# Side-chain replacements in a nanobody against a plasmid stabilization protein

The target was a bacterial plasmid stabilization protein.

Target sequence: MARHKLEISRTAERQLRKLPADDRRRVARAMVALGDEPHPPGSRKLTGYDDVFRVRVGVYRIIYSVASRTLVIIILKIGHRKDIYR

Starting nanobody (VHH), numbered sequentially rather than by an antibody scheme: QVQLQESGGGLVQPGGSLRLSCAASGFTFDVYSMSWVRQAPGEGREWVSYIDWEGDKIYYADSVKGRFTIARDNVKNTLYLLMDSLKSDDTAVYYCARGRFGSTPGDGNGGLDVWGQGTQVTVSS

The two are predicted to dock like this:
């Protein structure tokens, strides 16, 4: 079973930096876990996109892409559930 | 701009001690693993120590176990290497390096995506 390589977009990196430290740690743990399990319980595919998903961490959402052929996950966006789809 | 800046190197006698510091800026230091890597003259880069982003998992190369201590301060965004009982074999340029997001110790030096300029440590009588 191969672990997916994680990448973080510049947008997601800035969003992660703005989070309070405790929330940042919880979100970072969830992001790292995607490398071992790209489709955890509660993840959902985003309508209208190929291979783009979201997962919940408290009031936050992580938007990410999964390239299963190359085993790469890109963390695209992180944000509060009210703001993530802008 | 992502930056790592090492300091604290110098000339020391065998058996001496040094403390290296690495100031990090331009990224979210507290969610990245960090490593120290050294390069002796004419040799490849040798991994020395690793610390995970929370500071809970720490690993050392066999050549430095018991003599070196890695630590991080996630408030000051600073990585440290306390080197005790230095030997001539420890003479090298020491680099601070950031692990790629989500990388593990098993990725080796290939898992390191940002490097400092290095600080020289010379152990000589």
């Amino acid at each position: 079973m191969a672990r997916h390589k994680l990448e973080i977009s510049r947008t997601a990196e800035r969003q992660l930096r703005k989070l309070p430290a405790d929330d940042r740690r919880r979100v970072a743990r969830a992001m790292v876990a995607l490398g071992d399990e790209p489709h955890p319980p509660g993840s959902r595919k985003l309508t209208g996109y190929d291979d783009v998903f979201r997962v919940r961490v408290g009031v936050y959402r992580i938007i990410y892409s999964v390239a299963s052929r190359t085993l790469v996950i890109i963390i695209l966006k992180i944000g509060h559930r009210k703001d993530i789809y802008r | 701009q992502v930056q790592l800046q090492e300091s604290g190197g110098g000339l020391v006698q065998p058996g001496g001690s040094l403390r290296l510091s690495c100031a990090a800026s331009g990224f979210t230091f507290d969610v990245y693993s960090m490593s120290w890597v050294r390069q002796a003259p004419g040799e490849g880069r040798e991994w020395v120590s690793y610390i995970d982003w929370e500071g809970d998992k720490i690993y050392y190369a066999d050549s430095v176990k018991g003599r070196f201590t890695i630590a991080r301060d996630n408030v000051k965004n600073t990585l440290y290497l306390l080197m005790d009982s230095l030997k001539s074999d420890d003479t090298a340029v020491y680099y601070c390096a950031r692990g790629r997001f989500g990388s593990t110790p098993g990725d080796g030096n290939g898992g390191l995506d940002v490097w400092g300029q290095g600080t020289q440590v010379t152990v000589s009588s």

All structures and outcomes were computed rather than measured, so every effect on binding is a prediction.

## Step 1: G26L and D30N

In the binder's CDR1, Gly26 made a backbone hydrogen bond to target Arg17, and Asp30 formed a salt bridge with target Arg24. Once both replacements were made, the binder was predicted to bind far more loosely, and the starting sequence remained the working design. No reliable pose emerged. Losing the charge pair or crowding the glycine site could each have been responsible.

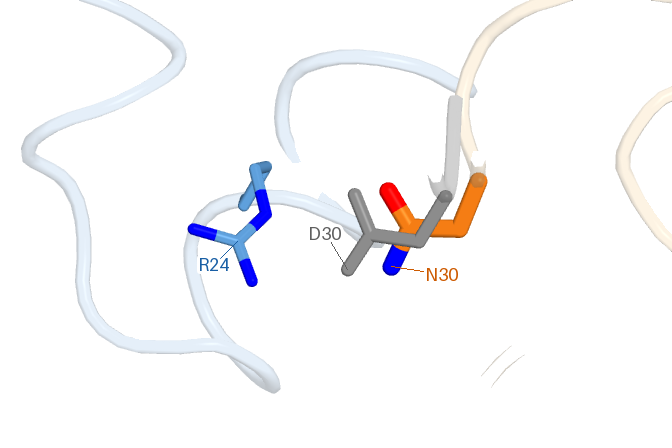
D30N beside target Arg24, with the old side chain in gray, the new one in orange and the target in blue. Only one of the repeated predictions is pictured each time, with dashes for its possible hydrogen bonds; a bond that most other predictions lack is treated as absent in the text.

## Step 2: G102A and T104I

In CDR3, Gly102 made a backbone hydrogen bond to target Arg3, which the binder's Thr104 only grazed. With G102A and T104I, predicted affinity fell, and both were dropped. The variant could not be placed with confidence; possibly the loop needed glycine's flexibility.

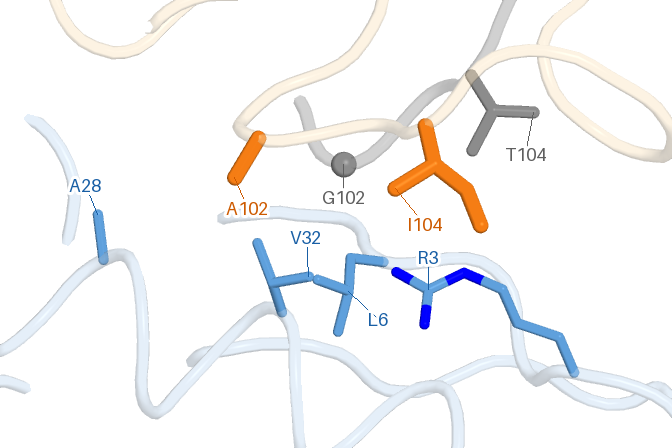
G102A and T104I with target Arg3, Leu6, Ala28 and Val32.

## Step 3: V31I

Val31 in CDR1 rested against target Arg24 and Ala28. Incorporating V31I was predicted to boost affinity, and it entered the working design. Ile31 contacted target Glu13, Leu16 and Arg24, while the binder's Thr28 gained packing against target Glu13 and a hydrogen bond to Arg17. The extra carbon probably filled space between the target's helices.

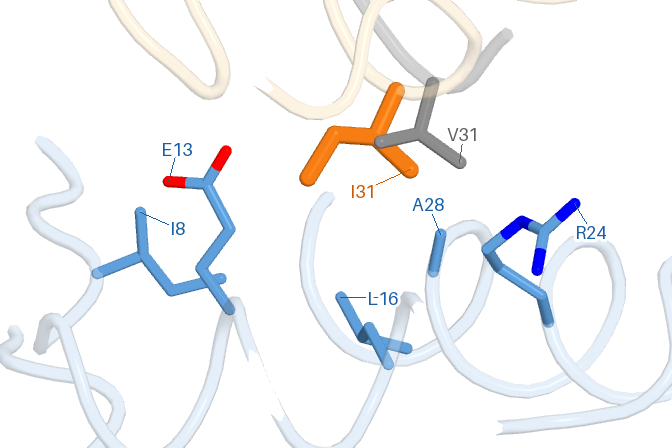
V31I among target Ile8, Glu13, Leu16, Arg24 and Ala28.

## Step 4: W53F and G99N

Trp53 in CDR2 lay across target Arg25, Ala28, Arg29 and Val32, whereas Gly99 in CDR3 had no lasting contact. This variant bound far better in the prediction, and both replacements were kept. Phe53 touched only target Ala28 and Arg29, and Asn99 found no steady partner. The binder's Ile31 gained target Ala28, and its Phe101 lost target Leu6. A smaller ring may have seated better, although Asn99 could have helped by shaping CDR3.

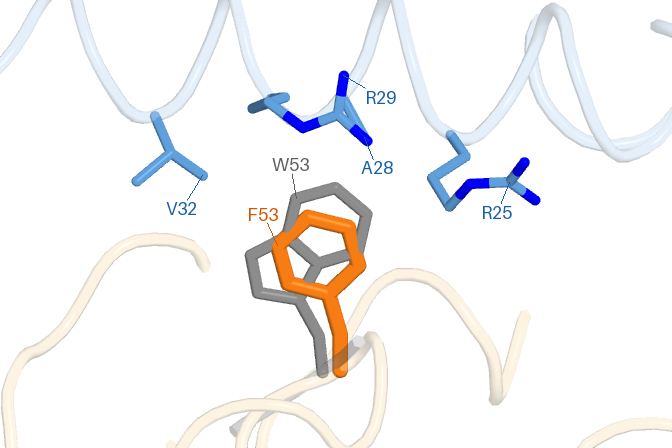
W53F against target Arg25, Ala28, Arg29 and Val32.

## Step 5: G110R

Gly110 in CDR3 made no consistent contact with the target. Once G110R was introduced, the binder was expected to bind about as before, and the replacement was not retained. The arginine also stayed clear, which likely explained the indifference.

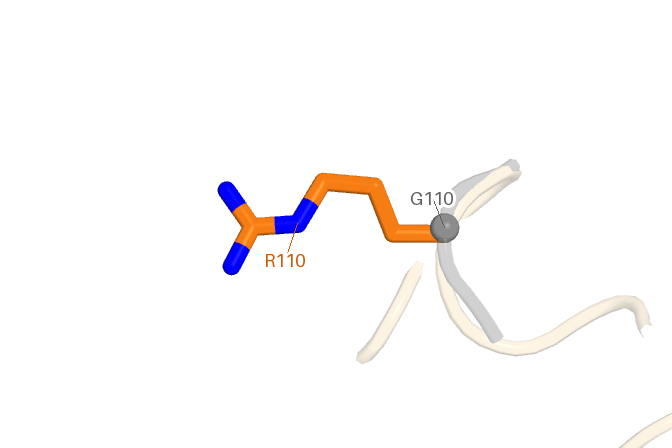
G110R, with no target residue near enough to draw.

## Step 6: T28R and F101I

Thr28 in CDR1 hydrogen-bonded to target Glu13 through backbone and side chain, and leaned on Glu13 and Arg17. Phe101 in CDR3 sat against target Ile8 and Met31. With T28R and F101I, computed affinity fell sharply, and the pair was discarded. There was no dependable pose. Arginine may have been repelled by the target's nearby arginines, and isoleucine may have covered the hydrophobic patch poorly.

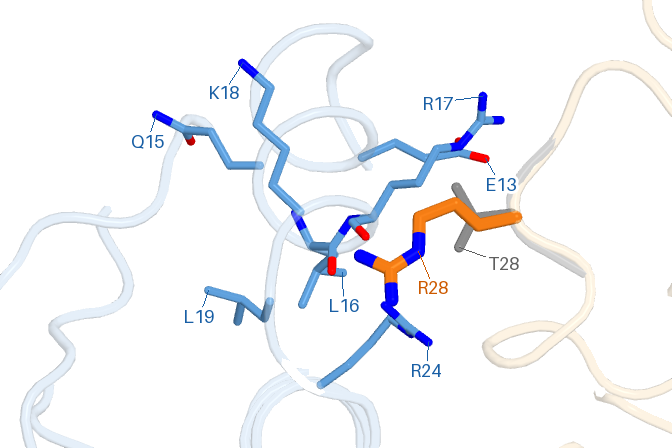
T28R laid onto the earlier design's pose, near target Glu13, Arg17, Lys18 and Arg24.

## Step 7: N109L

Asn109 in CDR3 had no stable partner on the target. Incorporating N109L was predicted to leave affinity about the same, so the working design stood. Leucine made no steady contact either, suggesting that its hydrophobic surface had nothing to bury against.

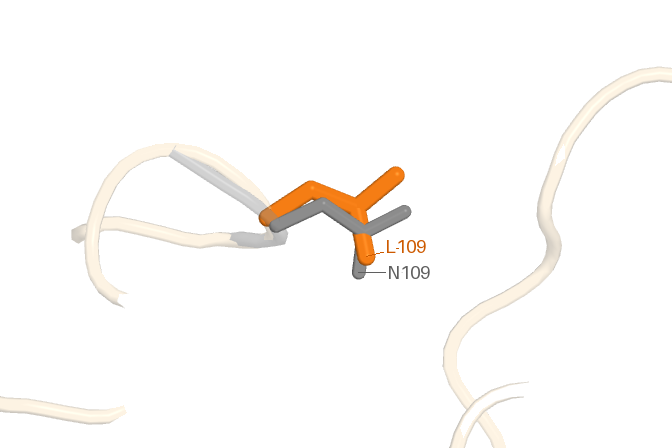
N109L, with no target residue within drawing range.

## Step 8: T28D and F53D

The binder's Thr28 engaged target Glu13 and Arg17, and its Phe53 covered target Ala28 and Arg29. The double aspartate variant came out far worse in modelled binding and was set aside. Its pose was uncertain. Despite the nearby target arginines, Asp28 plausibly repelled target Glu13, and Asp53 gave up a ring's packing surface.

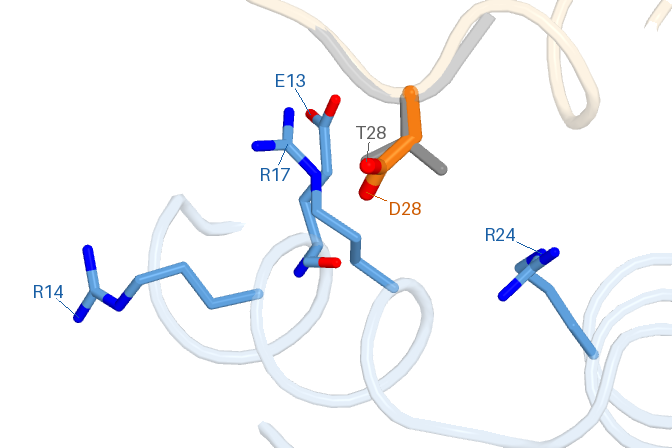
T28D laid onto the earlier design's pose, near target Glu13, Arg14, Arg17 and Arg24.

## Step 9: F53W and S103A

Phe53 in CDR2 touched target Ala28 and Arg29, while Ser103 in CDR3 had no regular contact. Once both were replaced, the binder was predicted to bind more loosely, and neither change was kept. Trp53 regained target Arg25 and Val32, but packing was lost between binder Asp30 and target Arg24, and between binder Ile31 and target Ala28. The larger ring seemed to gain its contacts at the expense of CDR1.

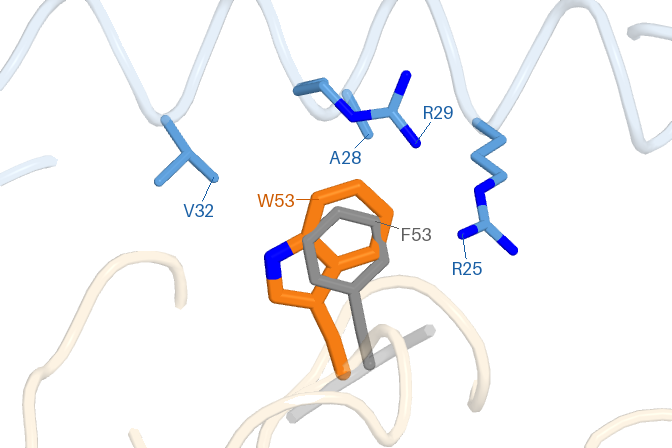
F53W beside target Arg25, Ala28, Arg29 and Val32.

## Step 10: Y32R and R100N

Tyr32 in CDR1 pressed against target Glu13 and hydrogen-bonded to it. Arg100 in CDR3 lay against target Lys5 despite their like charges. With Y32R and R100N, predicted affinity dropped steeply, and the working design was unchanged. Neither new residue held a contact, and the binder's Thr28 lost its hold on target Glu13. Disruption around that glutamate was the likely cost, with an opposite charge apparently no substitute for tyrosine's fit.

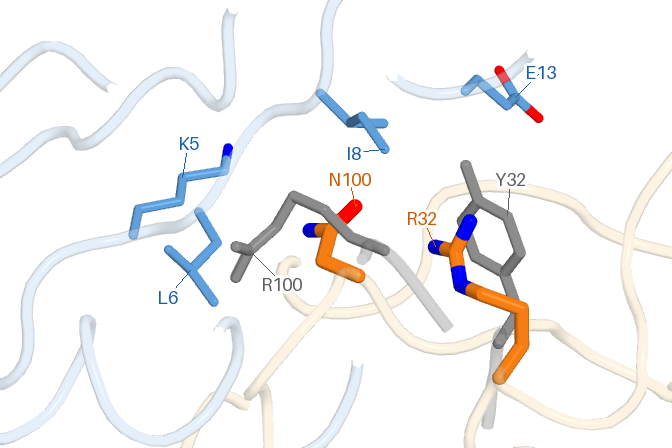
Y32R and R100N with target Lys5, Leu6, Ile8 and Glu13.

## Step 11: F53S and R100H

The binder's Phe53 met target Ala28 and Arg29, and its Arg100 met target Lys5. Incorporating F53S and R100H was predicted to reduce affinity greatly, and both were dropped. His100 still reached target Lys5, but Ser53 had no steady contact, and the binder's Ile31 lost target Glu13 and Leu16. Removing the ring probably loosened the seating of CDR1 as well.

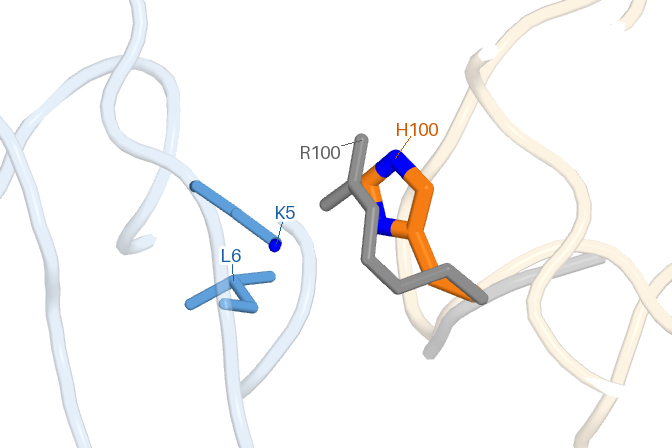
R100H near target Lys5 and Leu6.

## Step 12: F27R

Phe27 in CDR1 only brushed target Glu13. The F27R variant bound worse in the prediction and was not kept. Arg27 reached target Arg17, but target Glu13 lost its hydrogen bond to the binder's Thr28 backbone and its contact with Ile31. Phe27 may have supported the loop's shape from within.

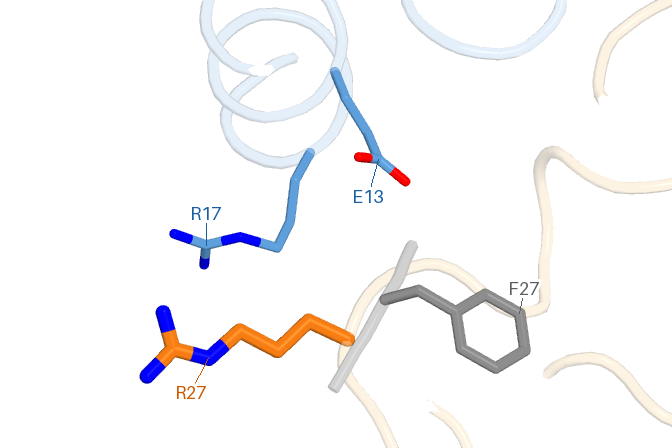
F27R with target Glu13 and Arg17.

## Step 13: E54T and F101W

Glu54 in CDR2 formed salt bridges with target Arg25 and Arg29, and Phe101 in CDR3 contacted target Ile8 and Met31. Once both were replaced, modelled binding was far looser, and the variant was discarded. Trp101 additionally reached target Leu6, Val32 and Ile75. However, Thr54 merely rested on target Arg29, and the binder's Thr28 lost target Glu13. The lost polar interactions apparently outweighed the wider packing.

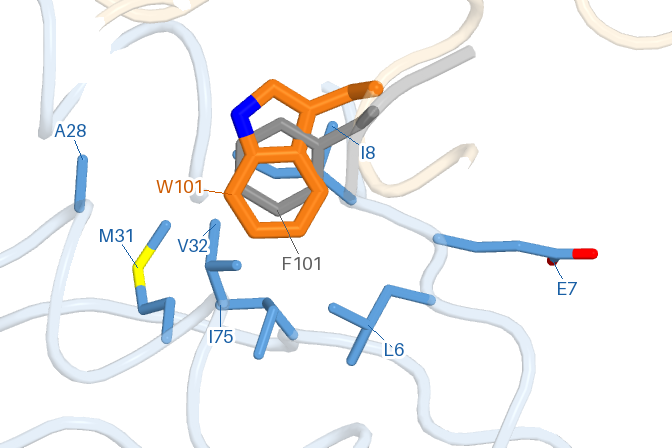
F101W among target Leu6, Ile8, Met31, Val32 and Ile75.

## Step 14: I58T and S103A

Neither Ile58 in CDR2 nor Ser103 in CDR3 touched the target consistently. With I58T and S103A, predicted affinity rose, and both joined the working design. The new residues also lacked steady partners, so the contacts did not explain the gain.

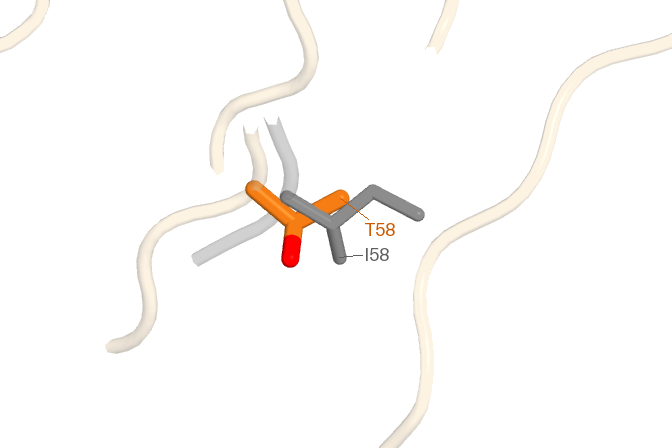
I58T, with no target residue close enough to show.

## Step 15: F101V

The binder's Phe101 lay on the hydrophobic side chains of target Ile8 and Met31. Incorporating F101V was predicted to reduce affinity, so phenylalanine stayed. Val101 only skimmed target Leu6, Ile8, Met31 and Val32, and was probably too short to fill the site. A new salt bridge from binder Asp107 to target Arg3 did not appear to compensate.

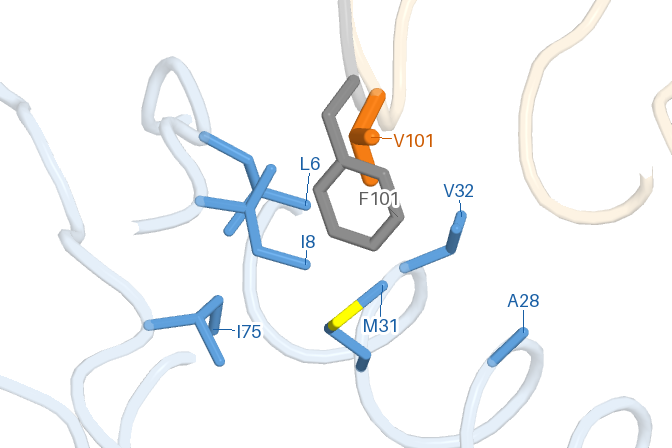
F101V facing target Leu6, Ile8, Met31 and Val32.

## Step 16: G102V

Gly102 in CDR3 held target Arg3 through a backbone hydrogen bond. The G102V variant fared far worse in computed binding and was set aside. Val102 instead made a backbone-to-backbone hydrogen bond with target Leu6 and touched Met31, while binder Arg100 paired with target Glu7. CDR1 lost contacts with target Glu13 and Arg17, suggesting that accommodating valine shifted the binder away from them.

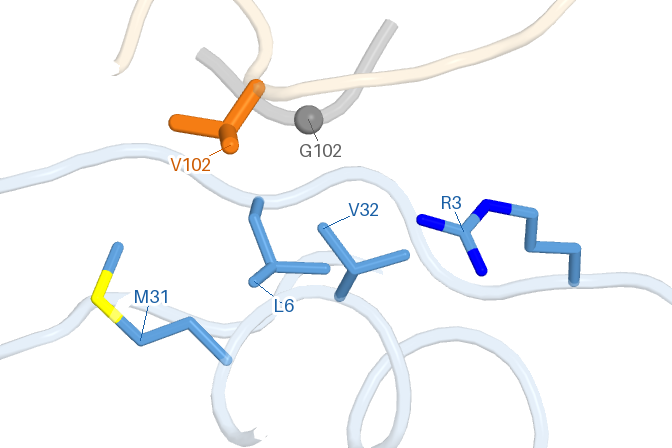
G102V with target Arg3, Leu6, Met31 and Val32.

## Step 17: R100S

Arg100 in CDR3 sat against the similarly charged target Lys5. Once R100S was introduced, the binder was predicted to bind much as before, and arginine stayed. Serine made no lasting contact, so relief of repulsion may have balanced the lost packing.

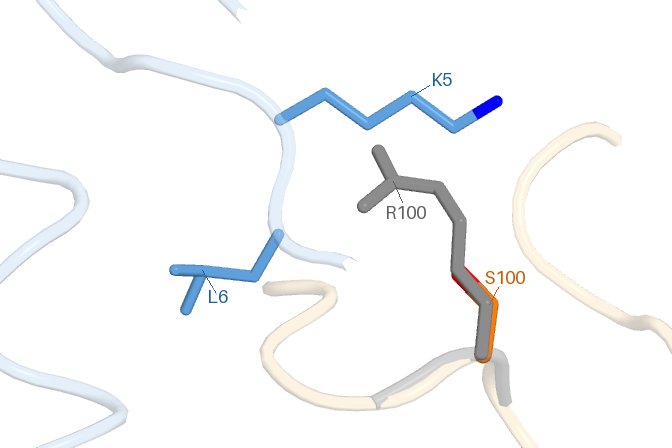
R100S near target Lys5 and Leu6.

## Step 18: F53H and T104I

The binder's Phe53 covered target Ala28 and Arg29, and its Thr104 leaned on target Arg3. With F53H and T104I, predicted affinity fell heavily, and neither was retained. Both new residues kept the same partners, so the contacts offered no explanation. Histidine's more polar ring may have suited the site poorly, but T104I had also been part of the weaker variant in step 2.

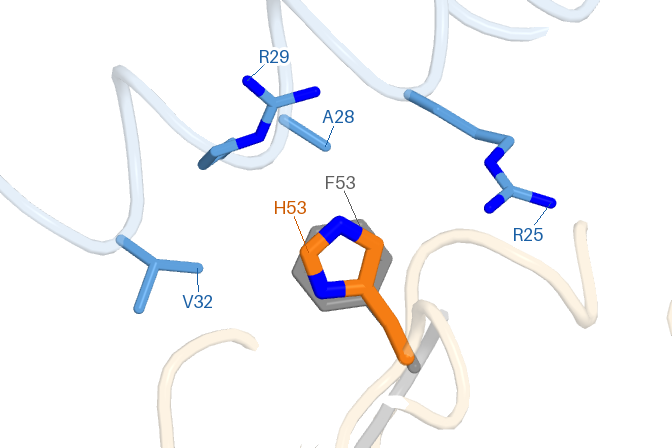
F53H against target Arg25, Ala28, Arg29 and Val32.

## Step 19: F27L and R100W

Phe27 in CDR1 grazed target Glu13, and Arg100 in CDR3 contacted target Lys5. Incorporating F27L and R100W was predicted to reduce affinity greatly, and both were dropped. Leu27 touched target Arg17 and Trp100 stayed on target Lys5, but binder Asp30 and Ile31 lost packing against target Arg24 and Glu13, respectively. As in step 12, replacing Phe27 may have unsettled CDR1, though tryptophan's bulk could also have contributed.

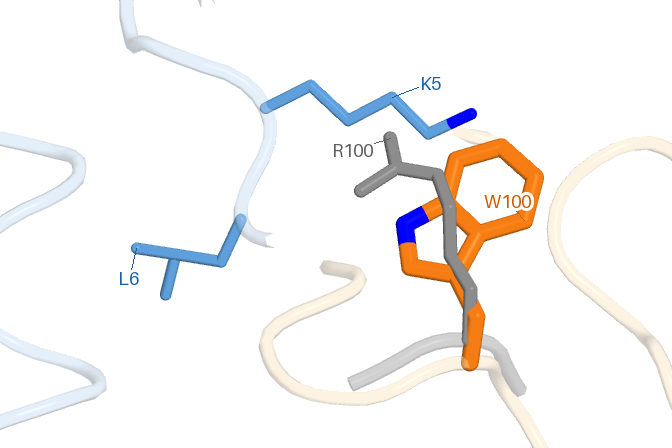
R100W beside target Lys5 and Leu6.

## The final design

The best design came from step 14 and carried V31I, W53F, I58T, G99N and S103A. It was predicted to bind far better than the start, with a confidently modelled interface.

Final sequence: QVQLQESGGGLVQPGGSLRLSCAASGFTFDIYSMSWVRQAPGEGREWVSYIDFEGDKTYYADSVKGRFTIARDNVKNTLYLLMDSLKSDDTAVYYCARNRFGATPGDGNGGLDVWGQGTQVTVSS

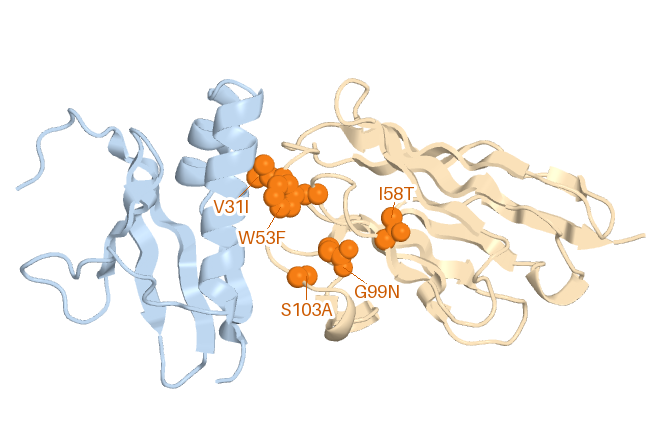
The whole final complex, with the target in pale blue, the binder in pale orange and the side chains that differ from the start as orange spheres.

## What this target wanted from a binder

The predictions favored a CDR1 seated firmly on the target's helices. Binder Thr28 and Tyr32 hydrogen-bonded to target Glu13, acidic Asp30 paired with target Arg24, and isoleucine at binder position 31 did better than valine. Phe27 appeared to support this loop.

In CDR2, they favored a medium-sized nonpolar ring at position 53 and an acidic residue at 54, facing target Arg25 and Arg29, although neither position was varied alone. In CDR3, they favored phenylalanine at 101, against target Ile8 and Met31, followed by glycine at 102. Serine at 100, leucine at 109 and arginine at 110 were tolerated.

The predictions disfavored variants with a charge at binder position 28, a polar residue at 53, a short side chain at 101 or added bulk at 102. Above all, they favored preserving the CDR1 contacts with target Glu13, since variants that gave these up were predicted to bind worse even when they gained contacts elsewhere.